# Point mutations in a minibinder against a NUDIX hydrolase from Phyllobacteriaceae

Target, a NUDIX hydrolase (the sequence may be one domain of it): MRKKKAKVFAKKGKTLRQVGALPYRIGPDGDIEVMLVTSRRKGRFILPKGWKMKGKTKPAAAAQEATEEAGVIGAPPESSVGRYRYQKRLGSVKAAIFVTIFPICVQRQLSKWPEQRERKRVWVKPSKAVTLIDEPGLAGLVADARCDGFRLGGAATNGTGEGKRASRA

Starting minibinder, 83 residues: MSMMERLLRAAELARRRGDDEAERAIMRFLERIRRGLGPVYDEAERRFGDSDDGEAYVEAIYEVLDRRFARPFRRLRRRYPEL

Modelled complex:
Amino acid sequence: MRKKKAKVFAKKGKTLRQVGALPYRIGPDGDIEVMLVTSRRKGRFILPKGWKMKGKTKPAAAAQEATEEAGVIGAPPESSVGRYRYQKRLGSVKAAIFVTIFPICVQRQLSKWPEQRERKRVWVKPSKAVTLIDEPGLAGLVADARCDGFRLGGAATNGTGEGKRASRA
Amino acid sequence: MSMMERLLRAAELARRRGDDEAERAIMRFLERIRRGLGPVYDEAERRFGDSDDGEAYVEAIYEVLDRRFARPFRRLRRRYPEL
């Protein structure tokens, strides 16, 4: 049902929007680590993401995607860290999809979770994460995650993920 | 140490030293690798099948990268011997 509406939007040239999560933690060495998950079909490392959920705020939907796809739980802030764009084939058309990403400080990691059999997950440092991500805008968002960790929400909401940040890497 | 670990360490060192030429060369090589990730993922997926071990999958990806980029990486190392 949701995919059917996305196809109608794509055929009308409408902008498609998703929400996603950047799960993070302070690792054993005191540095930030981020969690990547694999996509279902091609097994490429991405962040947990999905279509907007009716009746949920964007941060709440992002947190739910993190739980369903990555098996992690944490409270999202109101502010995103940015957004990125990717192309997806929806039937006979290709559509641009914009994904707004919310940071999730992981408070609990589940040993069993809804999409466990369909997705791999891995904790990596941001510098390593960017070597695994083939989508440039997403790689740029992840590269800005820092050990002063608390800047994932504050400083990043004004500029992280906008195209200009990729040129600084 | 894998090629990717060497590249990431060297890029950080070049940045800290203000060696813009070296940093740009390493970042261009990383971008070349990024553009080539598709076949790397395809090969890594064939090796690991349905395993849910994300850490082993990253190791498989890095092993495939080491093989596929060995020649251009050797050329880069001649120019930047610290790699």
């Amino acid at each position: 049902m949701r995919k059917k509406k996305a196809k109608v939007f794509a055929k009308k040239g409408k902008t498609l929007r998703q929400v996603g999560a950047l799960p993070y933690r302070i690792g054993p060495d005191g540095d930030i680590e981020v969690m990547l998950v694999t996509s279902r079909r091609k097994g490429r490392f991405i962040l947990p993401k999905g279509w907007k959920m009716k009746g949920k705020t964007k941060p709440a939907a992002a947190a739910q995607e993190a739980t369903e796809e990555a098996g992690v739980i944490g409270a999202p802030p109101e502010s995103s860290v940015g957004r990125y764009r990717y192309q997806k084939r929806l039937g006979s058309v290709k559509a641009a999809i914009f994904v707004t990403i919310f940071p999730i400080c992981v408070q609990r990691q589940l040993s069993k979770w809804p999409e466990q059999r369909e997705r791999k997950r891995v904790w990596v440092k941001p510098s390593k994460a960017v070597t695994l991500i083939d989508e440039p805008g997403l790689a740029g968002l992840v590269a800005d995650a820092r050990c002063d960790g608390f800047r994932l929400g504050g400083a990043a909401t004004n500029g992280t993920g906008e195209g200009k940040r990729a040129s600084r890497a | 140490m894998s090629m990717m670990e060497r590249l990431l360490r060297a890029a950080e060192l070049a940045r800290r030293r203000g060696d813009d030429e070296a940093e740009r060369a390493i970042m261009r090589f990383l971008e070349r690798i990024r553009r080539g990730l598709g076949p790397v993922y395809d090969e890594a997926e064939r090796r690991f099948g349905d395993s849910d071990d994300g850490e082993a999958y990253v190791e498989a990806i890095y092993e495939v990268l080491d093989r596929r980029f060995a020649r251009p990486f050797r050329r880069l190392r001649r120019r930047y011997p610290e790699l």

The structures are computer models and the binding effects are predictions scored from those modelled interfaces; nothing here is measured.

## L83I

The L83I variant is predicted to be a much weaker binder than the starting design, which is the first running best and remains so. L83 is the binder's last residue, in a loop, and makes no steady contact with the target. Isoleucine is a close relative of leucine, equally nonpolar and differing only in where its side chain branches. The variant's interface is not modelled with confidence, so no contact can be read for I83. Nothing in the contacts accounts for so large a predicted loss from so mild a mutation away from the target.

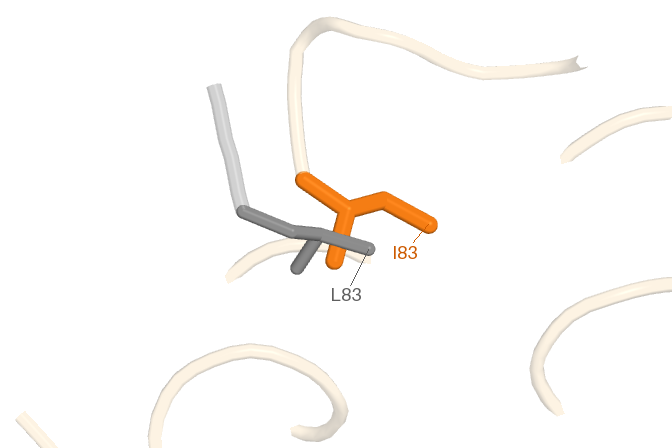
Close-up of L83I, with the old side chain in gray and the new one in orange; target residues would be blue, but none is close enough to be drawn. These views use one predicted model apiece and draw its polar contacts as dashes; some don't hold up in repeat predictions, and the text doesn't count them.

## R75E

In the R75E variant, recognition of the target is predicted to be improved over the running best, and the mutation is carried forward. Position 75 lies on binder helix 3 and has no steady target contact either as arginine or as glutamate. The changes appear elsewhere: binder F48 now rests against target K120, and binder E55 against target V122, while the hydrogen bond from the binder's S51 backbone to K120 is lost. The contacts do not directly explain the gain. One possible reason is charge within the binder: R75 sits in an arginine-rich stretch of sequence, and a glutamate there may ease the repulsion.

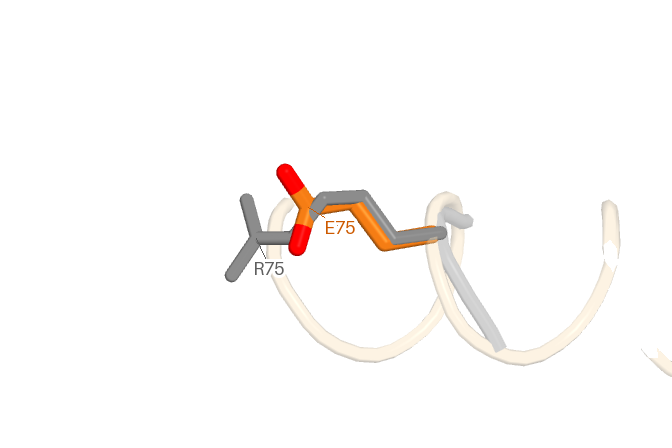
Close-up of R75E, with no target residue close enough to be drawn.

## R34E and D52W

Note re R34E with D52W: the pair is predicted to weaken affinity for the target severely, and the running best stays as it is. R34, on binder helix 2, uses its side chain to hydrogen-bond the backbone of target V130 and I133, and it lies against target D134. D52, in a binder loop, has only marginal contact with target Q116 and K120. Neither new residue has a contact that can be trusted, because the model does not settle on an interface. Glutamate reverses the charge at position 34, so repulsion from the acidic D134 is a likely part of the problem. The bulky tryptophan at position 52 changes at the same time, however, and the two effects cannot be separated.

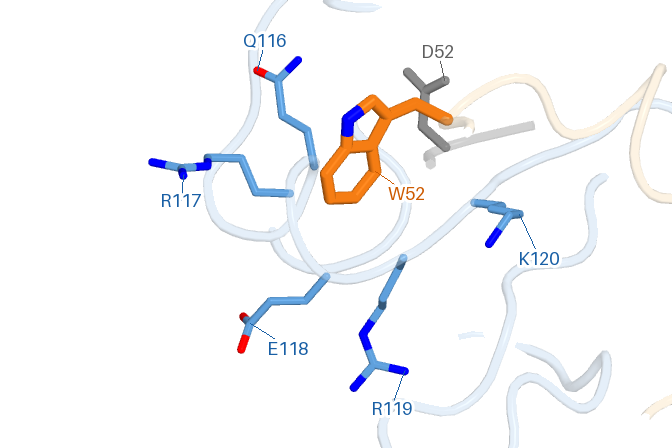
Close-up of D52W with target residues Q116, R117, E118, R119 and K120.

## R34E and Y41A

What R34E and Y41A together do to binding is, by prediction, weaken it greatly, so neither is kept. R34 has the role just described. Y41, also on binder helix 2, covers target G43, R44 and F45, and its side chain hydrogen-bonds the backbone of F45 and L132. Alanine has neither the aromatic ring nor the hydroxyl needed for those contacts. With an unreliable modelled interface, no replacement contacts can be named. The variant plausibly loses favorable chemistry at both positions, but it does not show how much each one contributes.

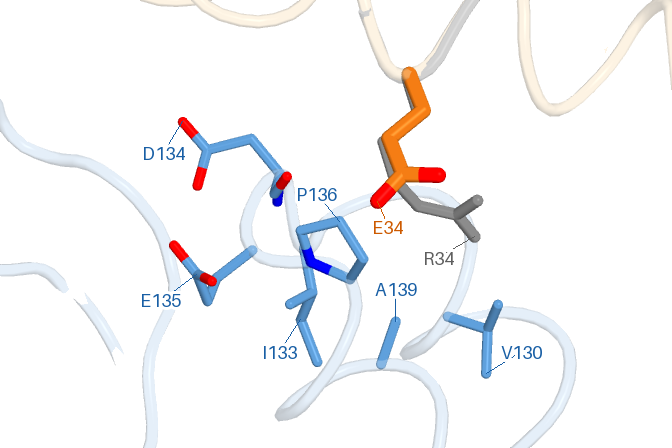
Close-up of R34E, with the variant laid onto the earlier design's pose, and target residues V130, I133, D134, E135, P136 and A139.

## L37F and E82R

The variant with L37F and E82R is predicted to be a far weaker binder than the running best, which is retained. L37 is on binder helix 2, where its nonpolar side chain lies against target D134. E82 is in the binder's final loop and has no steady target contact. Phenylalanine keeps position 37 nonpolar but is larger and flat, while arginine reverses the charge at position 82. The predicted interface is too uncertain to show where either new side chain goes. The larger ring may fit poorly beside the target, but the accompanying charge reversal leaves the cause open.

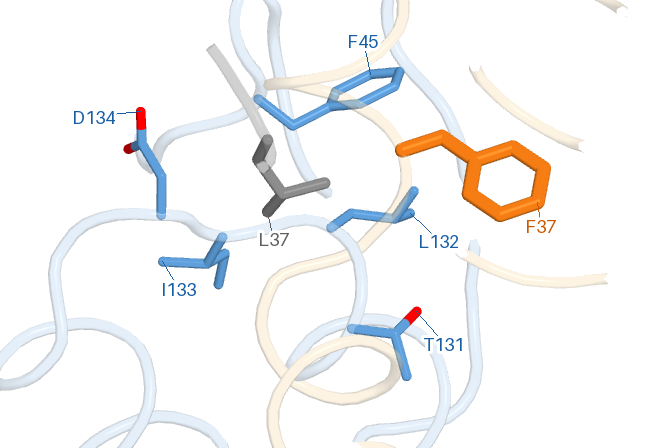
Close-up of L37F, with the variant laid onto the earlier design's pose, and target residues F45, T131, L132, I133 and D134.

## M27V

In the M27V variant, recognition of the target is predicted to be about equal to that of the running best, and the mutation is not carried forward. Position 27 is on binder helix 2, with no steady target contact before or after. Methionine and valine are both nonpolar, though valine is shorter and branched. No change in contacts is seen, which fits a residue that does not touch the target.

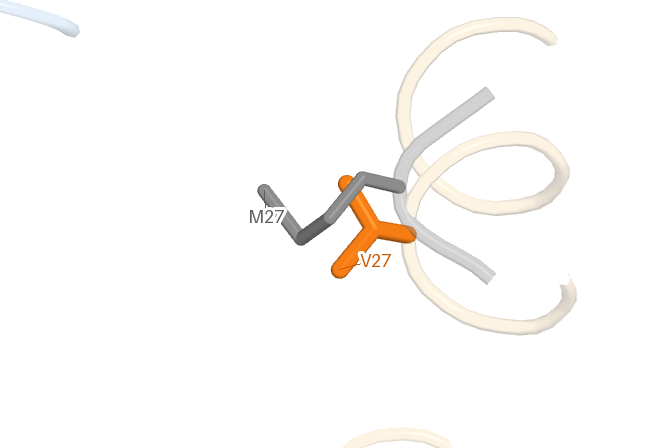
Close-up of M27V, with no target residue close enough to be drawn.

## M27V and F48L

Note re M27V with F48L: the pair is predicted to improve affinity for the target, and both mutations enter the running best. V27 still has no steady target contact. At position 48, on binder helix 2, leucine keeps the contact that phenylalanine makes with target K120. Binder Y41 shifts more: it gives up G43 and F45, including its hydrogen bond to the F45 backbone, and instead lies against D134 and hydrogen-bonds that residue's backbone. Since M27V alone is predicted to be neutral, the gain points to F48L, or to the two acting together. The smaller leucine may leave Y41 more room to settle in its new position.

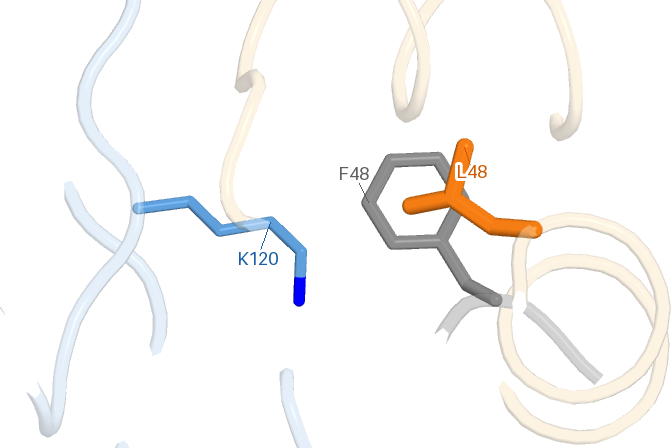
Close-up of F48L with target residue K120.

## E45Q and Y62W

What E45Q and Y62W together do to binding is, by prediction, leave it about as it is, and the running best is unchanged. E45, on binder helix 2, has only slight contact with target K42, G43 and K120. As glutamine, its side chain gains a hydrogen bond to the K42 backbone. Y62, on binder helix 3, lies over target K128 and L132 and hydrogen-bonds T131. Tryptophan keeps the K128 contact and the T131 hydrogen bond but loses L132. Nearby, binder E59 gains a salt bridge with K128. Gains and losses may roughly cancel, and the pair suggests that another large aromatic residue able to hydrogen-bond is tolerated at position 62.

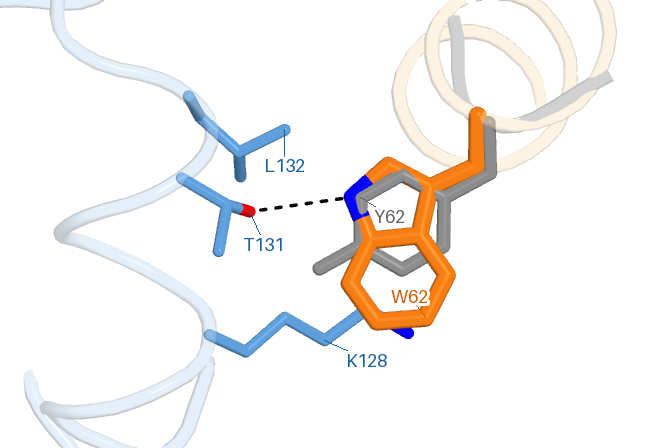
Close-up of Y62W with target residues K128, T131 and L132.

## G38A and V58L

The variant with G38A and V58L is predicted to be a much weaker binder than the running best, and neither mutation is kept. Position 38, on binder helix 2, has only faint contact with target R44 as glycine or alanine. V58, on binder helix 3, fits against target F45, V122 and L132. Leucine keeps L132 and gains K128, but loses F45 and V122. The disturbance spreads: binder R34 and Y41 both lose D134, including Y41's hydrogen bond to its backbone, while Y41 regains contact with F45. Leucine's extra bulk may push the surfaces out of register, although G38A could also contribute.

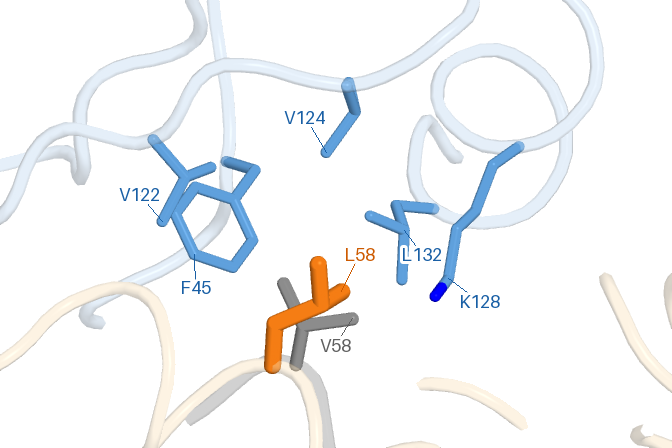
Close-up of V58L with target residues F45, V122, V124, K128 and L132.

## L37F and Y41K

In the variant with L37F and Y41K, recognition of the target is predicted to be far poorer than in the running best, which stands. F37 leaves D134 and lies against target L132 instead. Y41 had covered R44 and D134 and hydrogen-bonded the backbone of L132 and D134; K41 hydrogen-bonds the backbone of K42 and G43. Binder D52 gains a hydrogen bond to target Q116, but Y57 loses its hydrogen bond to the G43 backbone, and I61 loses L132. Lysine can still form hydrogen bonds, but it lacks the aromatic surface and puts a positive charge near the target's K42 and R44. That may explain part of the loss, with L37F as a possible second cause.

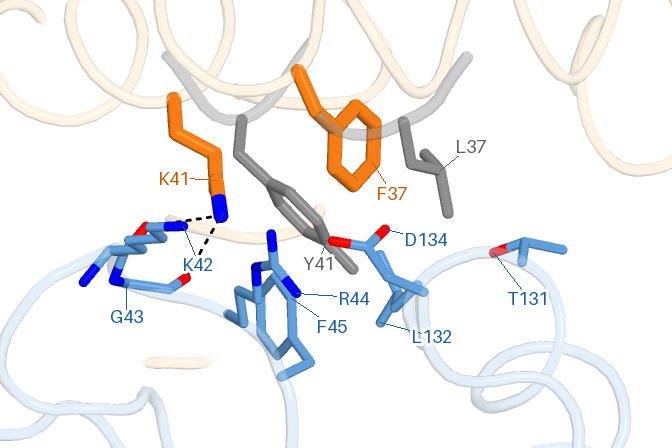
Close-up of Y41K and L37F with target residues K42, G43, R44, F45, T131, L132 and D134.

## Y57F

Note re Y57F: it is predicted to weaken affinity for the target severely, and Y57 is retained. This tyrosine on binder helix 3 lies against target T38, G43, F45 and K120, and its side chain hydrogen-bonds the G43 backbone. Phenylalanine keeps the ring and removes only the hydroxyl, so it cannot make that hydrogen bond. The variant has no dependable modelled interface from which to read new contacts. Because this is the only mutation, the missing hydroxyl is the natural suspect.

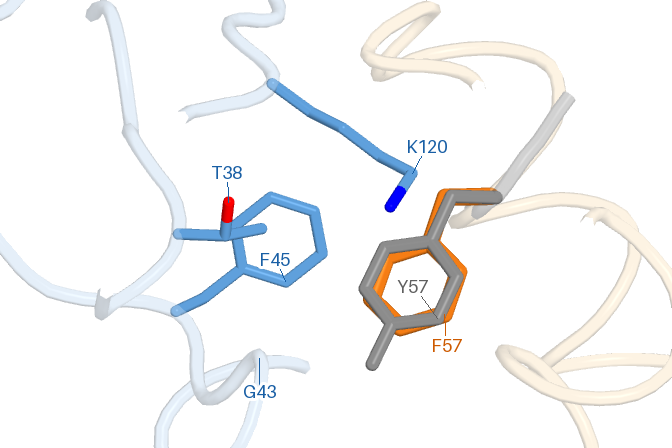
Close-up of Y57F, with the variant laid onto the earlier design's pose, and target residues T38, G43, F45 and K120.

## L8E and Y41R

What L8E and Y41R together do to binding is, by prediction, weaken it drastically, and the running best is kept. L8, on binder helix 1, lies against target S127 and T131. Glutamate replaces its nonpolar surface with a negative charge. At position 41, arginine replaces the tyrosine that touches R44 and D134 and hydrogen-bonds the backbone of L132 and D134. No firm placement emerges for either new side chain. Arginine brings positive charge close to target R44, a plausible source of repulsion, but the loss cannot be divided between the two positions.

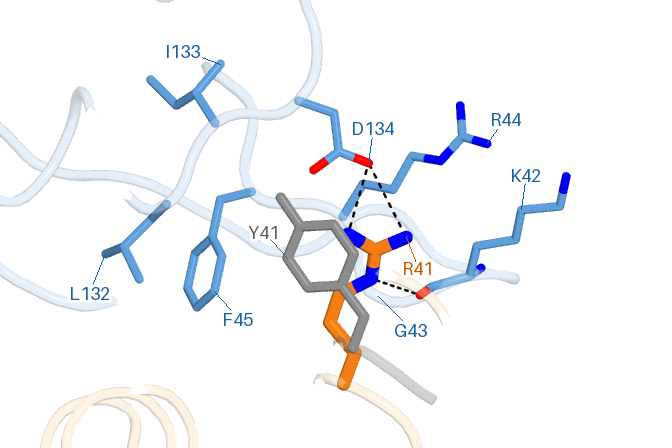
Close-up of Y41R with target residues K42, G43, R44, F45, L132, I133 and D134.

## D20E and L48F

The variant with D20E and L48F is predicted to be a weaker binder than the running best, so L48 stays. D20, on binder helix 2, has no steady target contact, and glutamate has none either while keeping the negative charge. Phenylalanine at position 48 still lies against target K120. Y41 returns to G43 and F45, with a hydrogen bond to the F45 backbone, and loses both its contact with D134 and its hydrogen bond there. This mirrors the shift seen when leucine was introduced, which suggests that the size of residue 48 influences Y41. D20E is not tested alone, so some doubt remains.

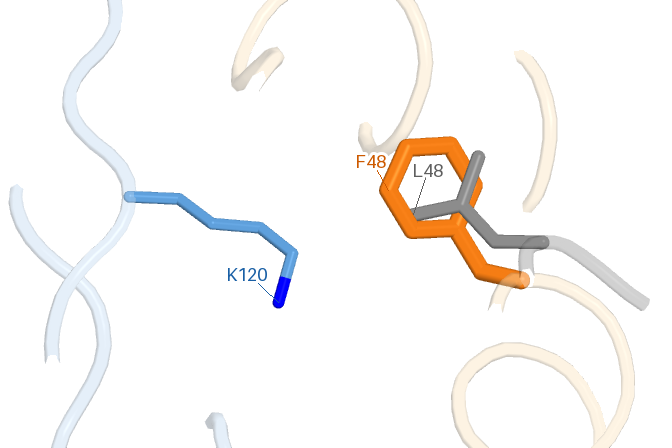
Close-up of L48F with target residue K120.

## V58Y

In the V58Y variant, recognition of the target is predicted to be far poorer than in the running best, and V58 is kept. Valine lies against target F45, V122 and L132. Tyrosine is much larger and adds a polar hydroxyl at this mostly nonpolar site. The modelled interface becomes unreliable, so its new contacts are unknown. Here the mutation stands alone, and excess size is a reasonable explanation.

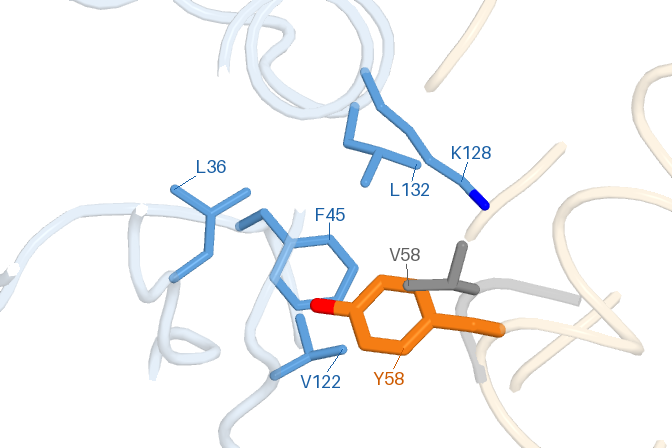
Close-up of V58Y, with the variant laid onto the earlier design's pose, and target residues L36, F45, V122, K128 and L132.

## Y41H and Y62K

Note re Y41H with Y62K: the pair is predicted to weaken affinity for the target very strongly, and the running best is unchanged. Histidine is aromatic but smaller than tyrosine and has no hydroxyl. Y62 lies over target K128 and L132 and hydrogen-bonds T131; lysine there removes the ring and places a positive charge near K128. No trustworthy contacts are modelled for either replacement. Repulsion between the two lysines may contribute, but the change at position 41 may matter as much.

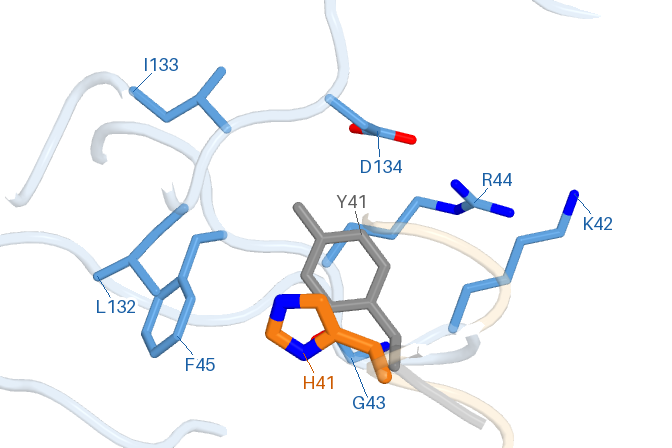
Close-up of Y41H, with the variant laid onto the earlier design's pose, and target residues K42, G43, R44, F45, L132, I133 and D134.

## E12D

What E12D does to binding is, by prediction, leave it about as it is, and the mutation is not carried forward. Position 12 is on binder helix 1 and has no steady target contact with either residue. Aspartate keeps the negative charge on a shorter side chain. The one noted change is that binder R15 comes close to target R146, placing like charges together. Any cost from this appears too small to change the predicted outcome.

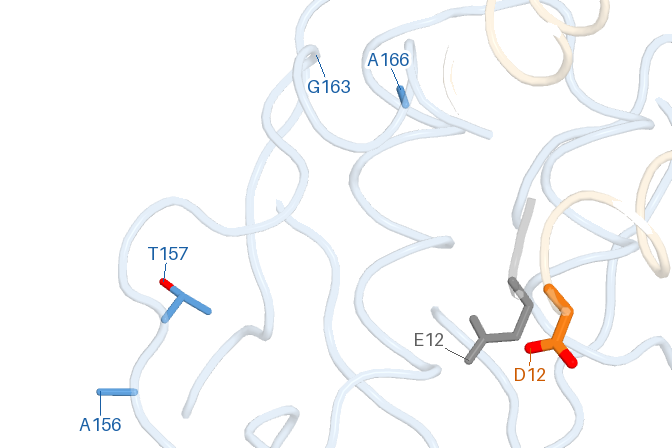
Close-up of E12D with target residues A156, T157, G163 and A166.

## R16K and V58H

The variant with R16K and V58H is predicted to be a far weaker binder than the running best, which is retained. R16, on binder helix 1, has no steady target contact, and lysine preserves its positive charge. V58H replaces a compact nonpolar residue with a larger, polar ring beside target F45, V122 and L132. The model gives no secure position for either new residue. The mismatch at position 58 is the likelier cause, though R16K is not tested separately.

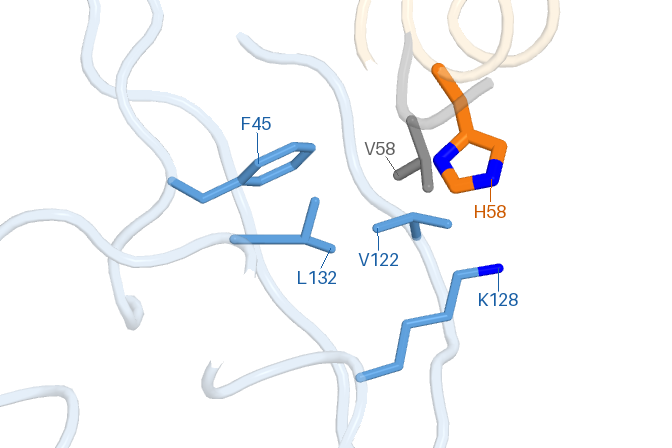
Close-up of V58H, with the variant laid onto the earlier design's pose, and target residues F45, V122, K128 and L132.

## The best design

The overall best design carries R75E, M27V and F48L, and is predicted to bind far better than the starting design: MSMMERLLRAAELARRRGDDEAERAIVRFLERIRRGLGPVYDEAERRLGDSDDGEAYVEAIYEVLDRRFARPFRELRRRYPEL

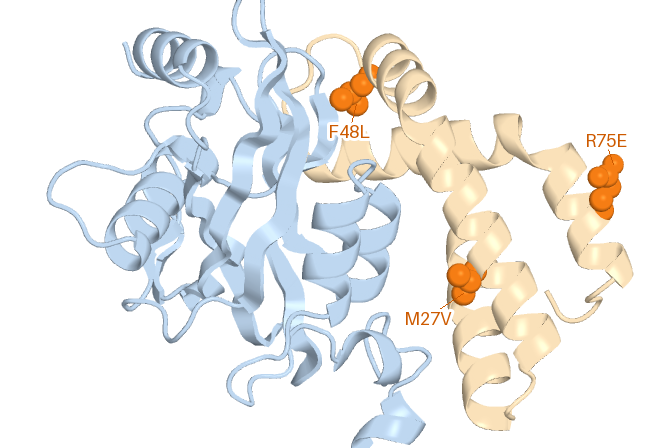
The whole final complex, with the target in pale blue, the binder in pale orange and the side chains that differ from the start as orange spheres.

## What this target wants from a binder

The predictions favor a compact nonpolar residue at binder position 58, facing target F45, V122 and L132. Valine is the best residue tried; leucine, tyrosine and histidine all accompany large predicted losses, and tyrosine does so alone. Nearby, I61 adds nonpolar contact with F45 and L132 but is never mutated.

Position 57 needs a tyrosine's ring and hydroxyl together, since removing the hydroxyl alone is predicted to be very costly. Tyrosine is also favored at position 41, where it reaches R44, D134 and the backbone of L132 and D134. Alanine, lysine, arginine and histidine all fare much worse there, but always alongside another mutation. Position 62 seems to accept tyrosine or tryptophan over K128 and T131, while lysine is a poor prospect, again judged only in combinations.

At position 34, a positive side chain suits D134 and the backbone of V130 and I133, and glutamate is best avoided. Leucine appears preferable to phenylalanine at position 37 and to glutamate at position 8, where it meets S127 and T131. All three of these lessons come from paired mutations. M4 also touches T131 but is untested. Leucine at position 48 is favored over phenylalanine beside K120, apparently because it also affects where Y41 settles.

Residues away from the target still deserve care. R75E is predicted to help and L83I to harm without direct contacts that explain either result, while M27V and E12D are close to neutral. The predictions therefore favor keeping the central tyrosines and the small valine, matching charge to D134, and avoiding extra bulk or misplaced charge at the nonpolar contacts.